A minibinder on the sheet of an archaeal Lrp/AsnC regulator

The surface this binder covers is a small beta sheet and the loops at its edges, a mix of hydrophobic side chains, polar groups and exposed backbone. It belongs to an archaeal transcriptional regulator of the Lrp/AsnC family, and the sequence used here may be just one domain of that protein. All structures and binding outcomes below come from computation, and none has been measured.

Target sequence: MITCYVLINVESKHEEQVFKELYALKEVEGIQEVFGQYDIIIKTSAENITTLRKQVIEKIRGVRGVLHSTTLITAEGGR

Starting binder, 89 residues: SRILLTKEEVKEIQRRMGIDPDSENNSVLIIILKGNSIEFEKISDSGEVEEIEYKYDKEPSREEIIKAIEEVLEKYKKNKNLAVVMEPQ

In silico complex, binder last:
Amino acid sequence: MITCYVLINVESKHEEQVFKELYALKEVEGIQEVFGQYDIIIKTSAENITTLRKQVIEKIRGVRGVLHSTTLITAEGGR
Amino acid sequence: SRILLTKEEVKEIQRRMGIDPDSENNSVLIIILKGNSIEFEKISDSGEVEEIEYKYDKEPSREEIIKAIEEVLEKYKKNKNLAVVMEPQ
Repeated sequence: MITCYVLINVESKHEEQVFKELYALKEVEGIQEVFGQYDIIIKTSAENITTLRKQVIEKIRGVRGVLHSTTLITAEGGR
Repeated sequence: SRILLTKEEVKEIQRRMGIDPDSENNSVLIIILKGNSIEFEKISDSGEVEEIEYKYDKEPSREEIIKAIEEVLEKYKKNKNLAVVMEPQ
């Protein structure tokens, strides 16, 4: 099981809609709004890196209003 | 909200410590204000998770929060790709 944190920037005035759509994704194990360089941090896991990229990145980036995302993959499943 | 720092203020602290807030990131420092404590959680793409906690006798002032952030960022000053964010209360 591979865990990652996805750091997300959101288009202005889409914050609530993006948060709600991301919160509804079954792949999202944790989600929090933050202030600073990013707007949302998501915790998610997948069996392997290929599944992680396809299921997580495609679904997360597919939410309208997501401007940018950076993925941090942790070696021990993270937090 | 009890957030004492704005998004732009967090970025300005990053810049003051020599960390570019607009670069691509290999790690994130999450600042968590919990009443009488400030928790810092650093998550990196190497798989390391580091935690630091500052405890106070009462809710820290804005100046105490800024000082704590600067002290923690000094620890990571060699990492130019460290994102900094704060949880809202």

In the starting model, the binder's first helix lies along the target loop from Phe35 to Tyr38, and binder Lys7 forms a salt bridge with target Asp39. The binder's fourth strand runs beside the same loop, making backbone hydrogen bonds to it, while its first two strands rest on the target's Tyr5, Leu7, Ile41 and Leu72. Each variant is made from, and compared with, the best design so far, called the parent sequence.

The Q14F variant is predicted to bind more weakly than the parent sequence. Binder Gln14, in the first helix, hydrogen bonds to target Gln37, which a phenyl ring cannot do. Losing that bond may be the cost, but the model cannot place this variant with confidence, so the ring's contacts are unknown.

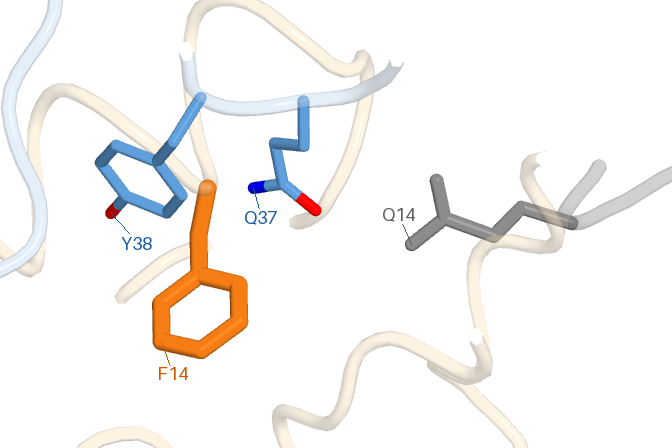
Q14F laid onto the earlier design's pose near target Gln37 and Tyr38, with the old side chain gray, the new one orange and target residues blue. These views use one predicted model apiece and draw its polar contacts as dashes; a bond that most other predictions lack is treated as absent in the text.

With N25V, predicted binding stays about where it was. Binder Asn25 sits in the loop before the first strand and hydrogen bonds to the target's Gln37 and Tyr38. Valine gives up the amide that can make such bonds, yet no clear penalty appears. The pose is too uncertain to say why, and the parent sequence keeps its asparagine.

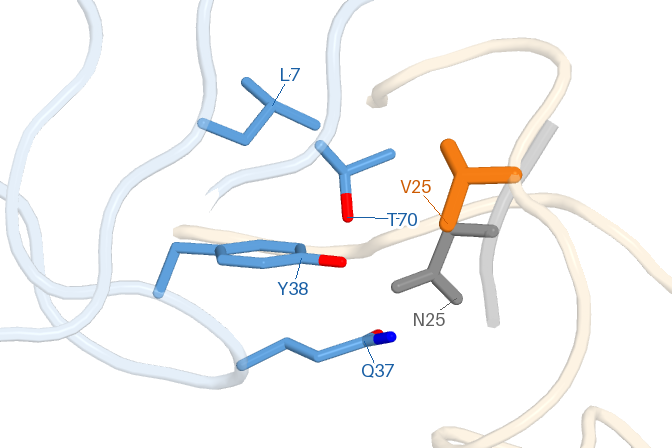
N25V with target Leu7, Gln37, Tyr38 and Thr70.

For modelled binding, the pair D22G and E87I is beneficial. Binder position 22, in the loop after the first helix, only grazes target Gln37 as either aspartate or glycine. Position 87, just past the fourth strand, rests against target Gln32 before and after. Elsewhere, binder Lys7 gains packing on target Phe35, and binder Lys11 on target Gly36. Removing two negative charges may help beside a patch that includes the target's Glu33 and Asp39, though neither edit can be credited alone. Both enter the parent sequence.

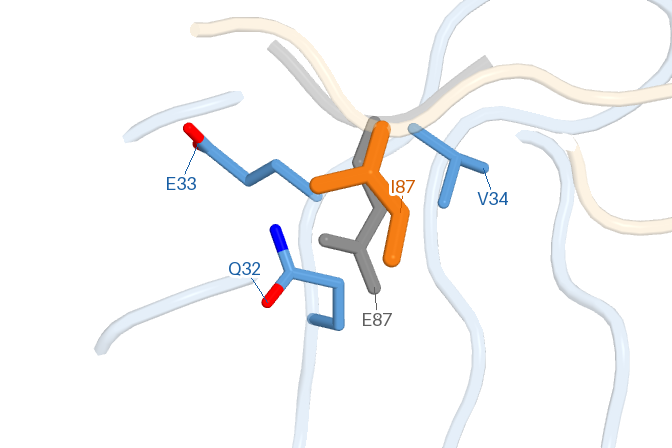
E87I with target Gln32, Glu33 and Val34.

The M86A variant is expected to bind less well than the parent sequence. Binder Met86, in the fourth strand, makes a backbone hydrogen bond with target Phe35, and alanine keeps it. New contacts even appear, including backbone bonds from binder Gly47 to the target's Ile73 and Ala75. The contacts do not account for the decline, which suggests that the methionine side chain contributes something of its own.

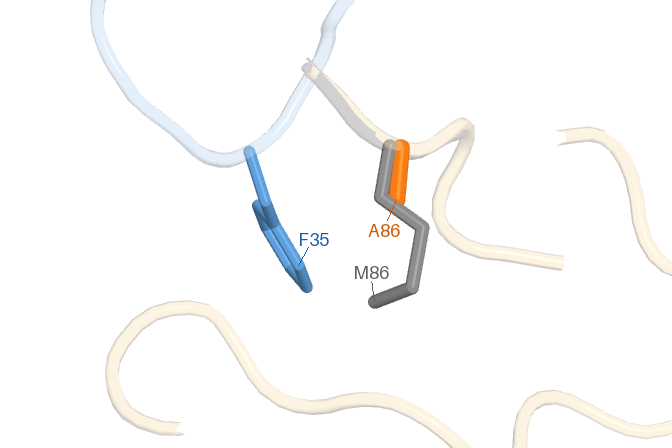
M86A beside target Phe35.

On making P88A, computed binding goes down. Binder Pro88, in the C-terminal tail, packs against the target's Val34 and Phe35, while the alanine variant has no reliable pose. Proline supplies both a compact hydrophobic ring and a restrained backbone, and either could matter here.

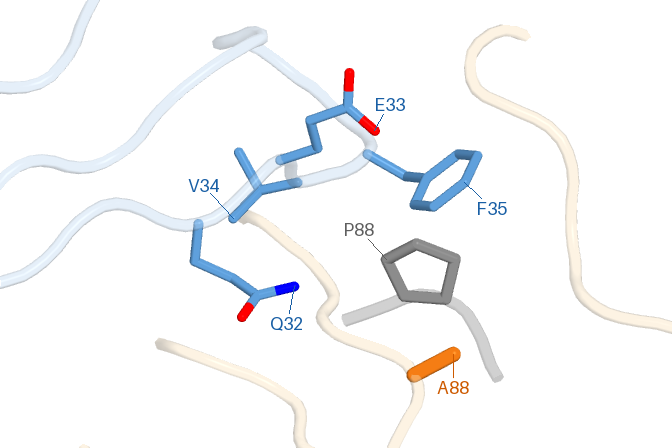
P88A with target Gln32, Glu33, Val34 and Phe35.

Together, L5V and T6F are predicted to be detrimental. Binder Leu5 and Thr6 lie in the loop leading into the first helix, and both only brush target Phe35. An aromatic ring might seem a natural partner for that residue, but the model finds no convincing placement for the complex, and the effects of the two edits cannot be separated.

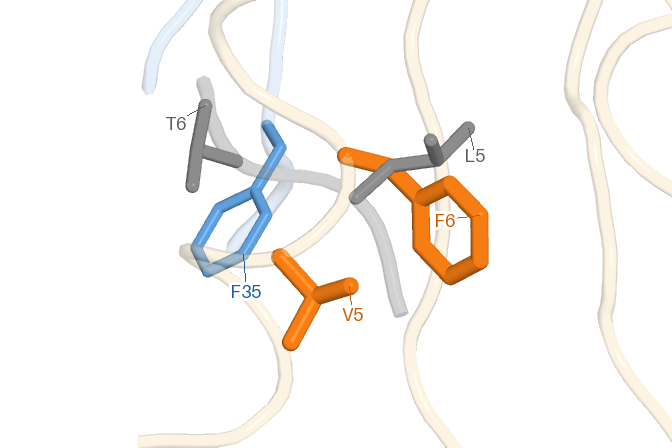
T6F and L5V laid onto the earlier design's pose beside target Phe35.

The T6M variant is predicted to show weaker binding than the parent sequence. Methionine makes no lasting contact with the target, and both the salt bridge from binder Lys7 to target Asp39 and the packing of binder Pro88 on target Val34 disappear. Threonine often caps the start of a helix, so replacing it may unsettle the helix that carries Lys7. That would fit the phenylalanine variant too.

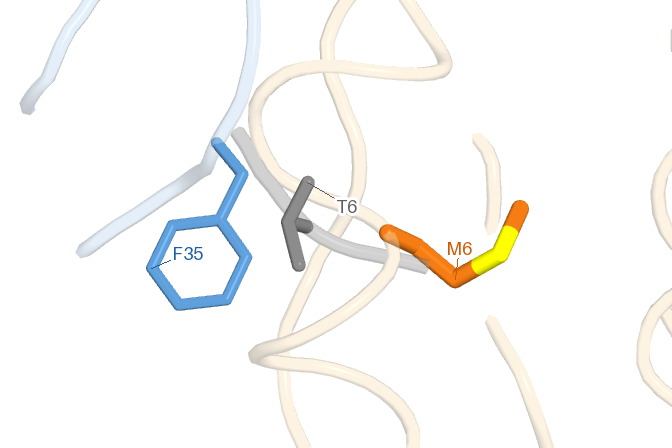
T6M near target Phe35.

With M86I, modelled binding drops. The parent sequence pairs this fourth-strand position with the backbone of target Phe35, but with isoleucine the binder's placement is uncertain. Isoleucine is hydrophobic and usually comfortable in a strand, so those properties alone appear not to be enough.

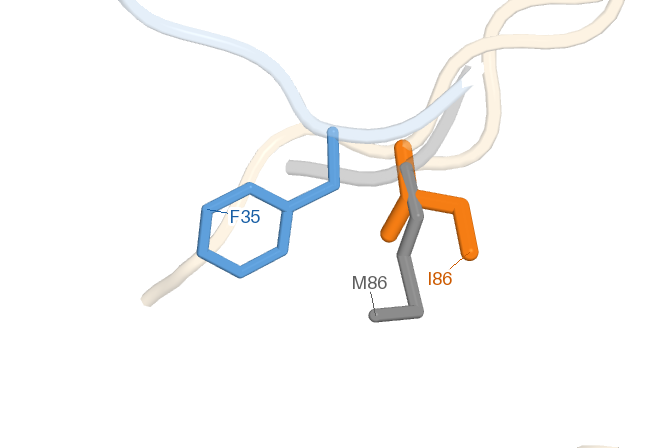
M86I beside target Phe35.

For predicted binding, M86L is detrimental. Leucine preserves the backbone bond to target Phe35, and binder Glu41 gains a salt bridge with target Arg79, so the contacts offer no explanation. With alanine, isoleucine and leucine all falling short, a reasonable inference is that the site suits methionine's long, flexible, unbranched chain.

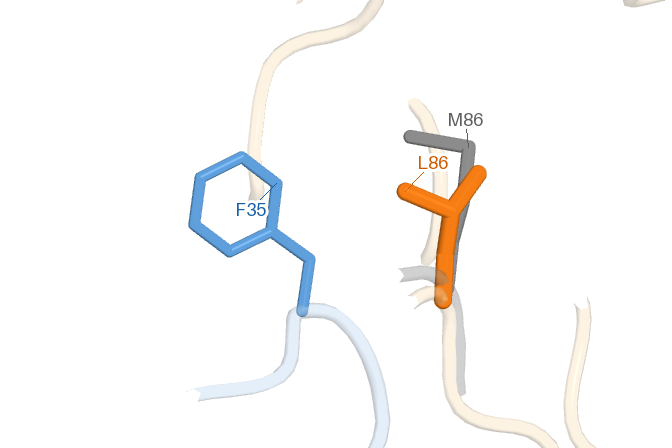
M86L beside target Phe35.

The P21L variant is expected to bind more weakly than the parent sequence. Binder Pro21, in the loop after the first helix, packs on target Gln37, whereas leucine hardly reaches it despite being larger. The proline probably helps hold the loop in a shape that meets the target.

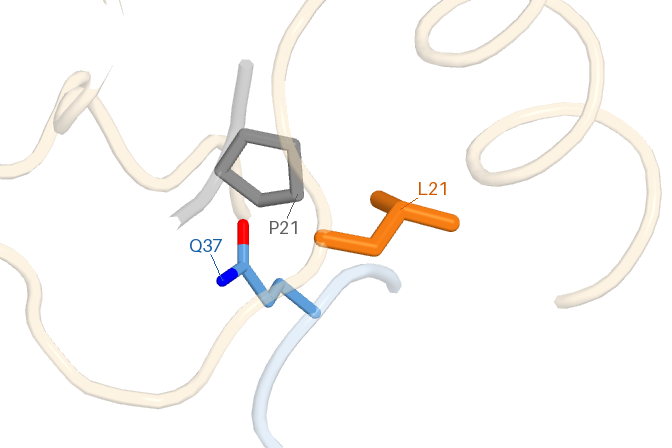
P21L beside target Gln37.

When N25V is made on the parent sequence that now carries D22G and E87I, predicted binding goes up. Binder Asn25 hydrogen bonds to the target's Gln37 and Tyr38 and packs on the latter. Valine instead settles against the target's Thr70 and Leu72, a sheet surface suited to a small hydrophobic group. Binder Ile43 also gains packing on target Leu72, binder Met86 packs on target Phe35, and binder Asp45 trades its contact with Leu72 for a backbone bond to target Ala75. Binder Ile30 leaves target Ile41, and binder Val84 loses its backbone bond to target Gln37.

The interface seems to shift as a whole. Since the same edit was neutral earlier, its value apparently depends on the surrounding sequence. N25V is carried forward.

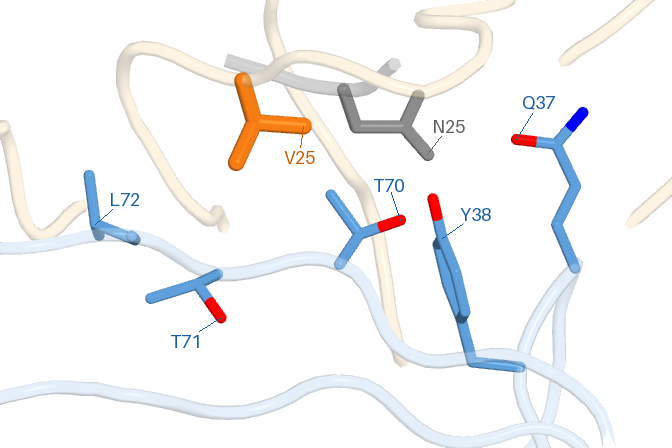
N25V with target Gln37, Tyr38, Thr70, Thr71 and Leu72.

For modelled binding, S44T combined with A83V is detrimental. Binder position 44, in the second strand, stays at the fringe of the target's Leu72 and Thr74. In the fourth strand, valine at 83 packs on the target's Leu7 and Tyr38, which alanine only skims, but binder Ile43 loses its hold on target Leu72. The added bulk may fill one spot while lifting another, though either edit could be responsible.

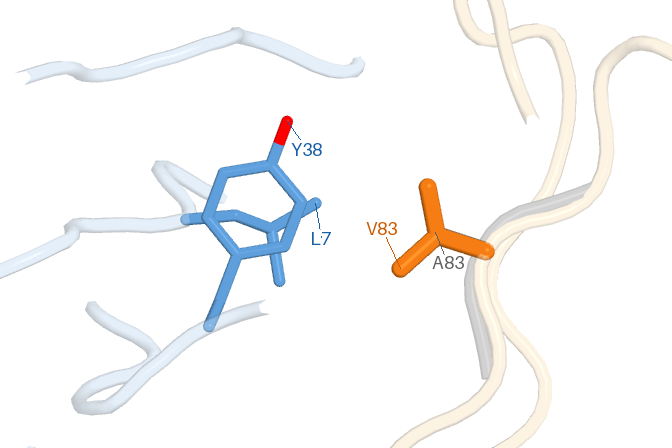
A83V with target Leu7 and Tyr38.

The Q14F variant of the current parent sequence is predicted to bind far more strongly. By now binder Gln14 makes only glancing contact with the target's Gly36 and Gln37, so there is no hydrogen bond left to sacrifice. The new ring packs on Gly36, where the absence of a side chain leaves backbone open to a flat aromatic face.

Binder Val10 loses its packing on target Gly36, and binder Met86 on target Phe35, but the loop after the helix engages. Binder Gly22 hydrogen bonds through its backbone to target Thr70, binder Ser23 pairs with the backbone of target Thr71, and binder Glu24 forms a salt bridge with target Arg53. The intervening edits seem to have made room for a ring that fared poorly in the starting design. Q14F joins the parent sequence.

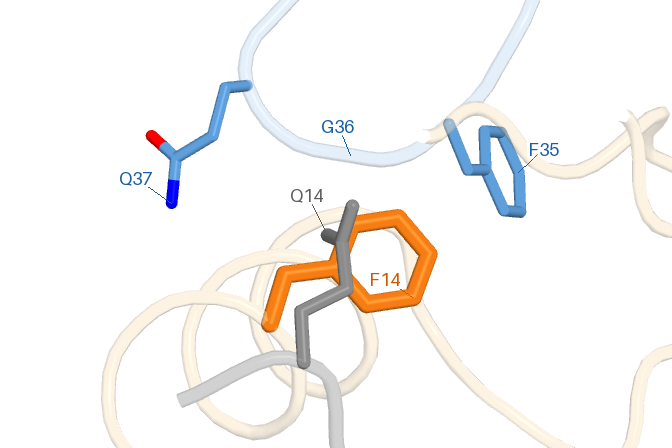
Q14F with target Phe35, Gly36 and Gln37.

With E24Y and D45R, computed binding goes down. Tyrosine at binder position 24 cannot keep the salt bridge to target Arg53 and only grazes target Thr70. The backbone bonds from binder Gly22, Ser23 and Val25 to the target's Thr70 and Thr71 vanish as well. In the loop after the second strand, binder Arg45 keeps the backbone bond to target Ala75 and adds packing on target Leu72. The lost bonds around position 24 look like the likelier cause, but neither edit is tested alone.

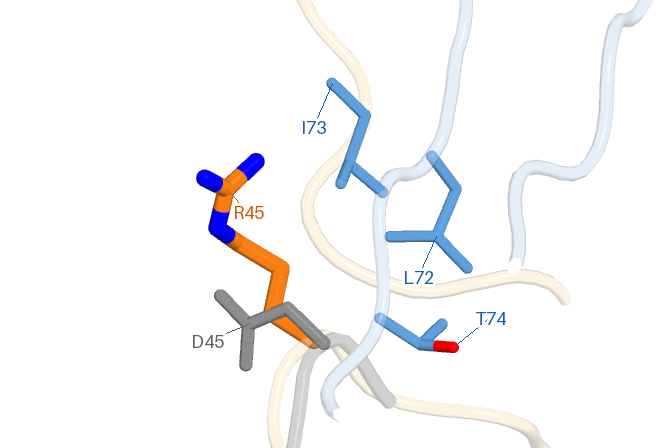
D45R with target Leu72, Ile73 and Thr74.

For predicted binding, G47V is severely detrimental. Binder Gly47, in the third strand, lightly touches the target's Thr74 and Ala75, and valine is just as marginal against Ala75 and Glu76. Such small contact changes do not explain so large a loss. Glycine may allow a backbone shape, just after the turn, that a branched residue resists.

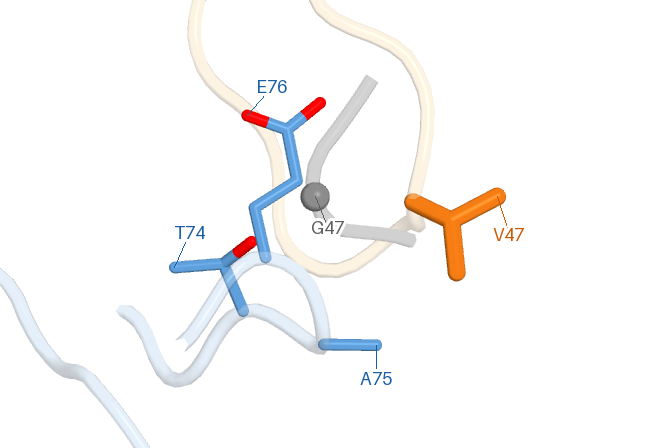
G47V with target Thr74, Ala75 and Glu76.

The variant with G47M and P88F is expected to bind more weakly than the parent sequence. Binder Met47 does pack on the target's Thr74 and Ala75. In the tail, however, binder Phe88 retains only target Phe35, where proline also covers Glu33 and Val34. New packing from binder Ile3, Val10 and Ile87 along target residues 34 to 36 does not make up the difference. Both positions have also fared worse with other replacements, so either edit may contribute.

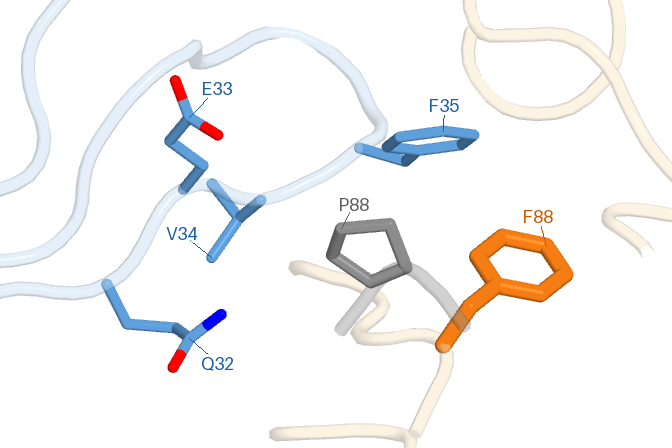
P88F with target Gln32, Glu33, Val34 and Phe35.

On making S44D, modelled binding stays put. Serine and aspartate at this second-strand position of the binder both barely reach the target's Leu72 and Thr74, so the added charge probably has little to act on. The parent sequence keeps serine.

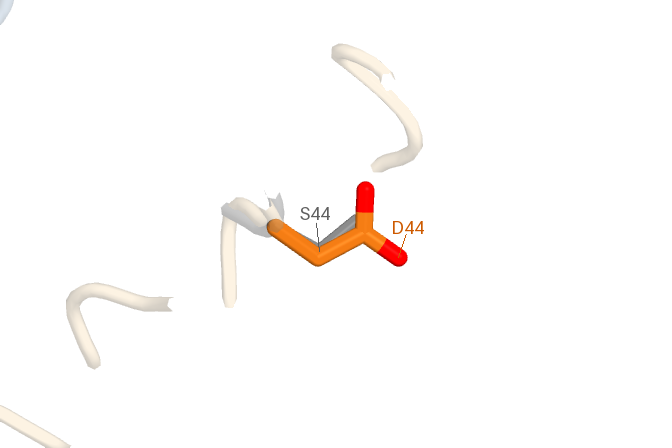
S44D, with no target residue close enough to be drawn.

The pair P21V and N26F is detrimental to computed binding. Binder Val21 packs on the target's Gln37 as well as the Tyr38 that proline contacts, and binder Val25 picks up target Leu7. Phenylalanine at binder position 26, in the same loop, remains as peripheral to target Leu72 as asparagine. Meanwhile binder Ser23 and Val25 lose their backbone bonds to target Thr71, and binder Glu24 loses target Arg53. As with P21L, removing the proline may change the loop's shape, though N26F could share the blame.

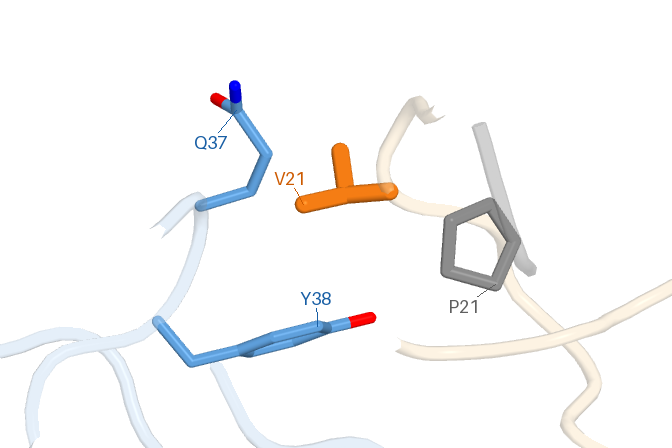
P21V with target Gln37 and Tyr38.

The K7F variant is predicted to bind far more weakly than the parent sequence. Binder Lys7, in the first helix, lays its hydrocarbon stem on target Phe35 and pairs its charge with target Asp39. Phenylalanine preserves only the packing. Binder Lys11 also leaves target Gly36, and the backbone bonds from binder Ser23 and Val25 to target Thr71 are lost, while binder Asp20, Ala83 and Val84 gain contacts at the target's Gln37 and Tyr38. The salt bridge may therefore help position the whole binder.

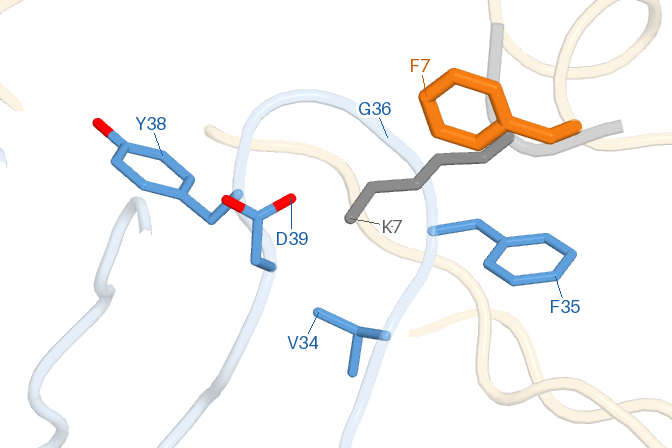
K7F with target Val34, Phe35, Gly36, Tyr38 and Asp39.

The best design overall carries Q14F, D22G, N25V and E87I. It is predicted to bind far better than the starting design, and its interface is modelled with confidence.

Final binder: SRILLTKEEVKEIFRRMGIDPGSEVNSVLIIILKGNSIEFEKISDSGEVEEIEYKYDKEPSREEIIKAIEEVLEKYKKNKNLAVVMIPQ

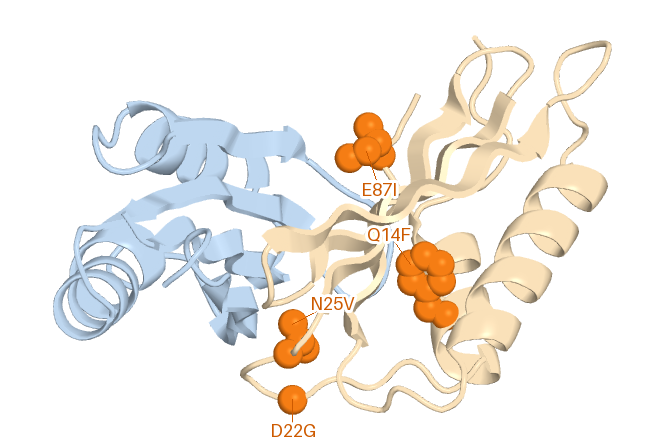
The whole final complex, with the target pale blue, the binder pale orange and the side chains that differ from the start as orange spheres.

On this target, the predictions favor a binder that holds both the loop around Phe35 and the strand around Thr71. At the target's loop, they favor lysine at binder position 7 for Phe35 and Asp39, with Val10 and Lys11 packing alongside. They also favor an aromatic ring at 14 over target Gly36, though only with the other retained edits in place. The binder's fourth strand and tail complete this side: Val85 lies on the target's Val34 and Tyr38, Met86 pairs with the backbone of Phe35, Ile87 rests on Gln32, and Pro88 covers Glu33 to Phe35.

At the target's strand, the predictions favor a binder loop with proline at 21, backbone bonds from residues 22, 23 and 25 to Thr70 and Thr71, and an acidic side chain at 24 for Arg53. Modest hydrophobic residues at binder positions 25, 28 and 43 cover target Leu72, and the backbone at 45 bonds to target Ala75.

The predictions argue against replacing the binder's Thr6, Lys7, Gly47, Met86 or its prolines at 21 and 88. They also discourage adding hydrophobic bulk for its own sake, since extra packing repeatedly comes with weaker modelled binding when the salt bridges and backbone pairing are lost.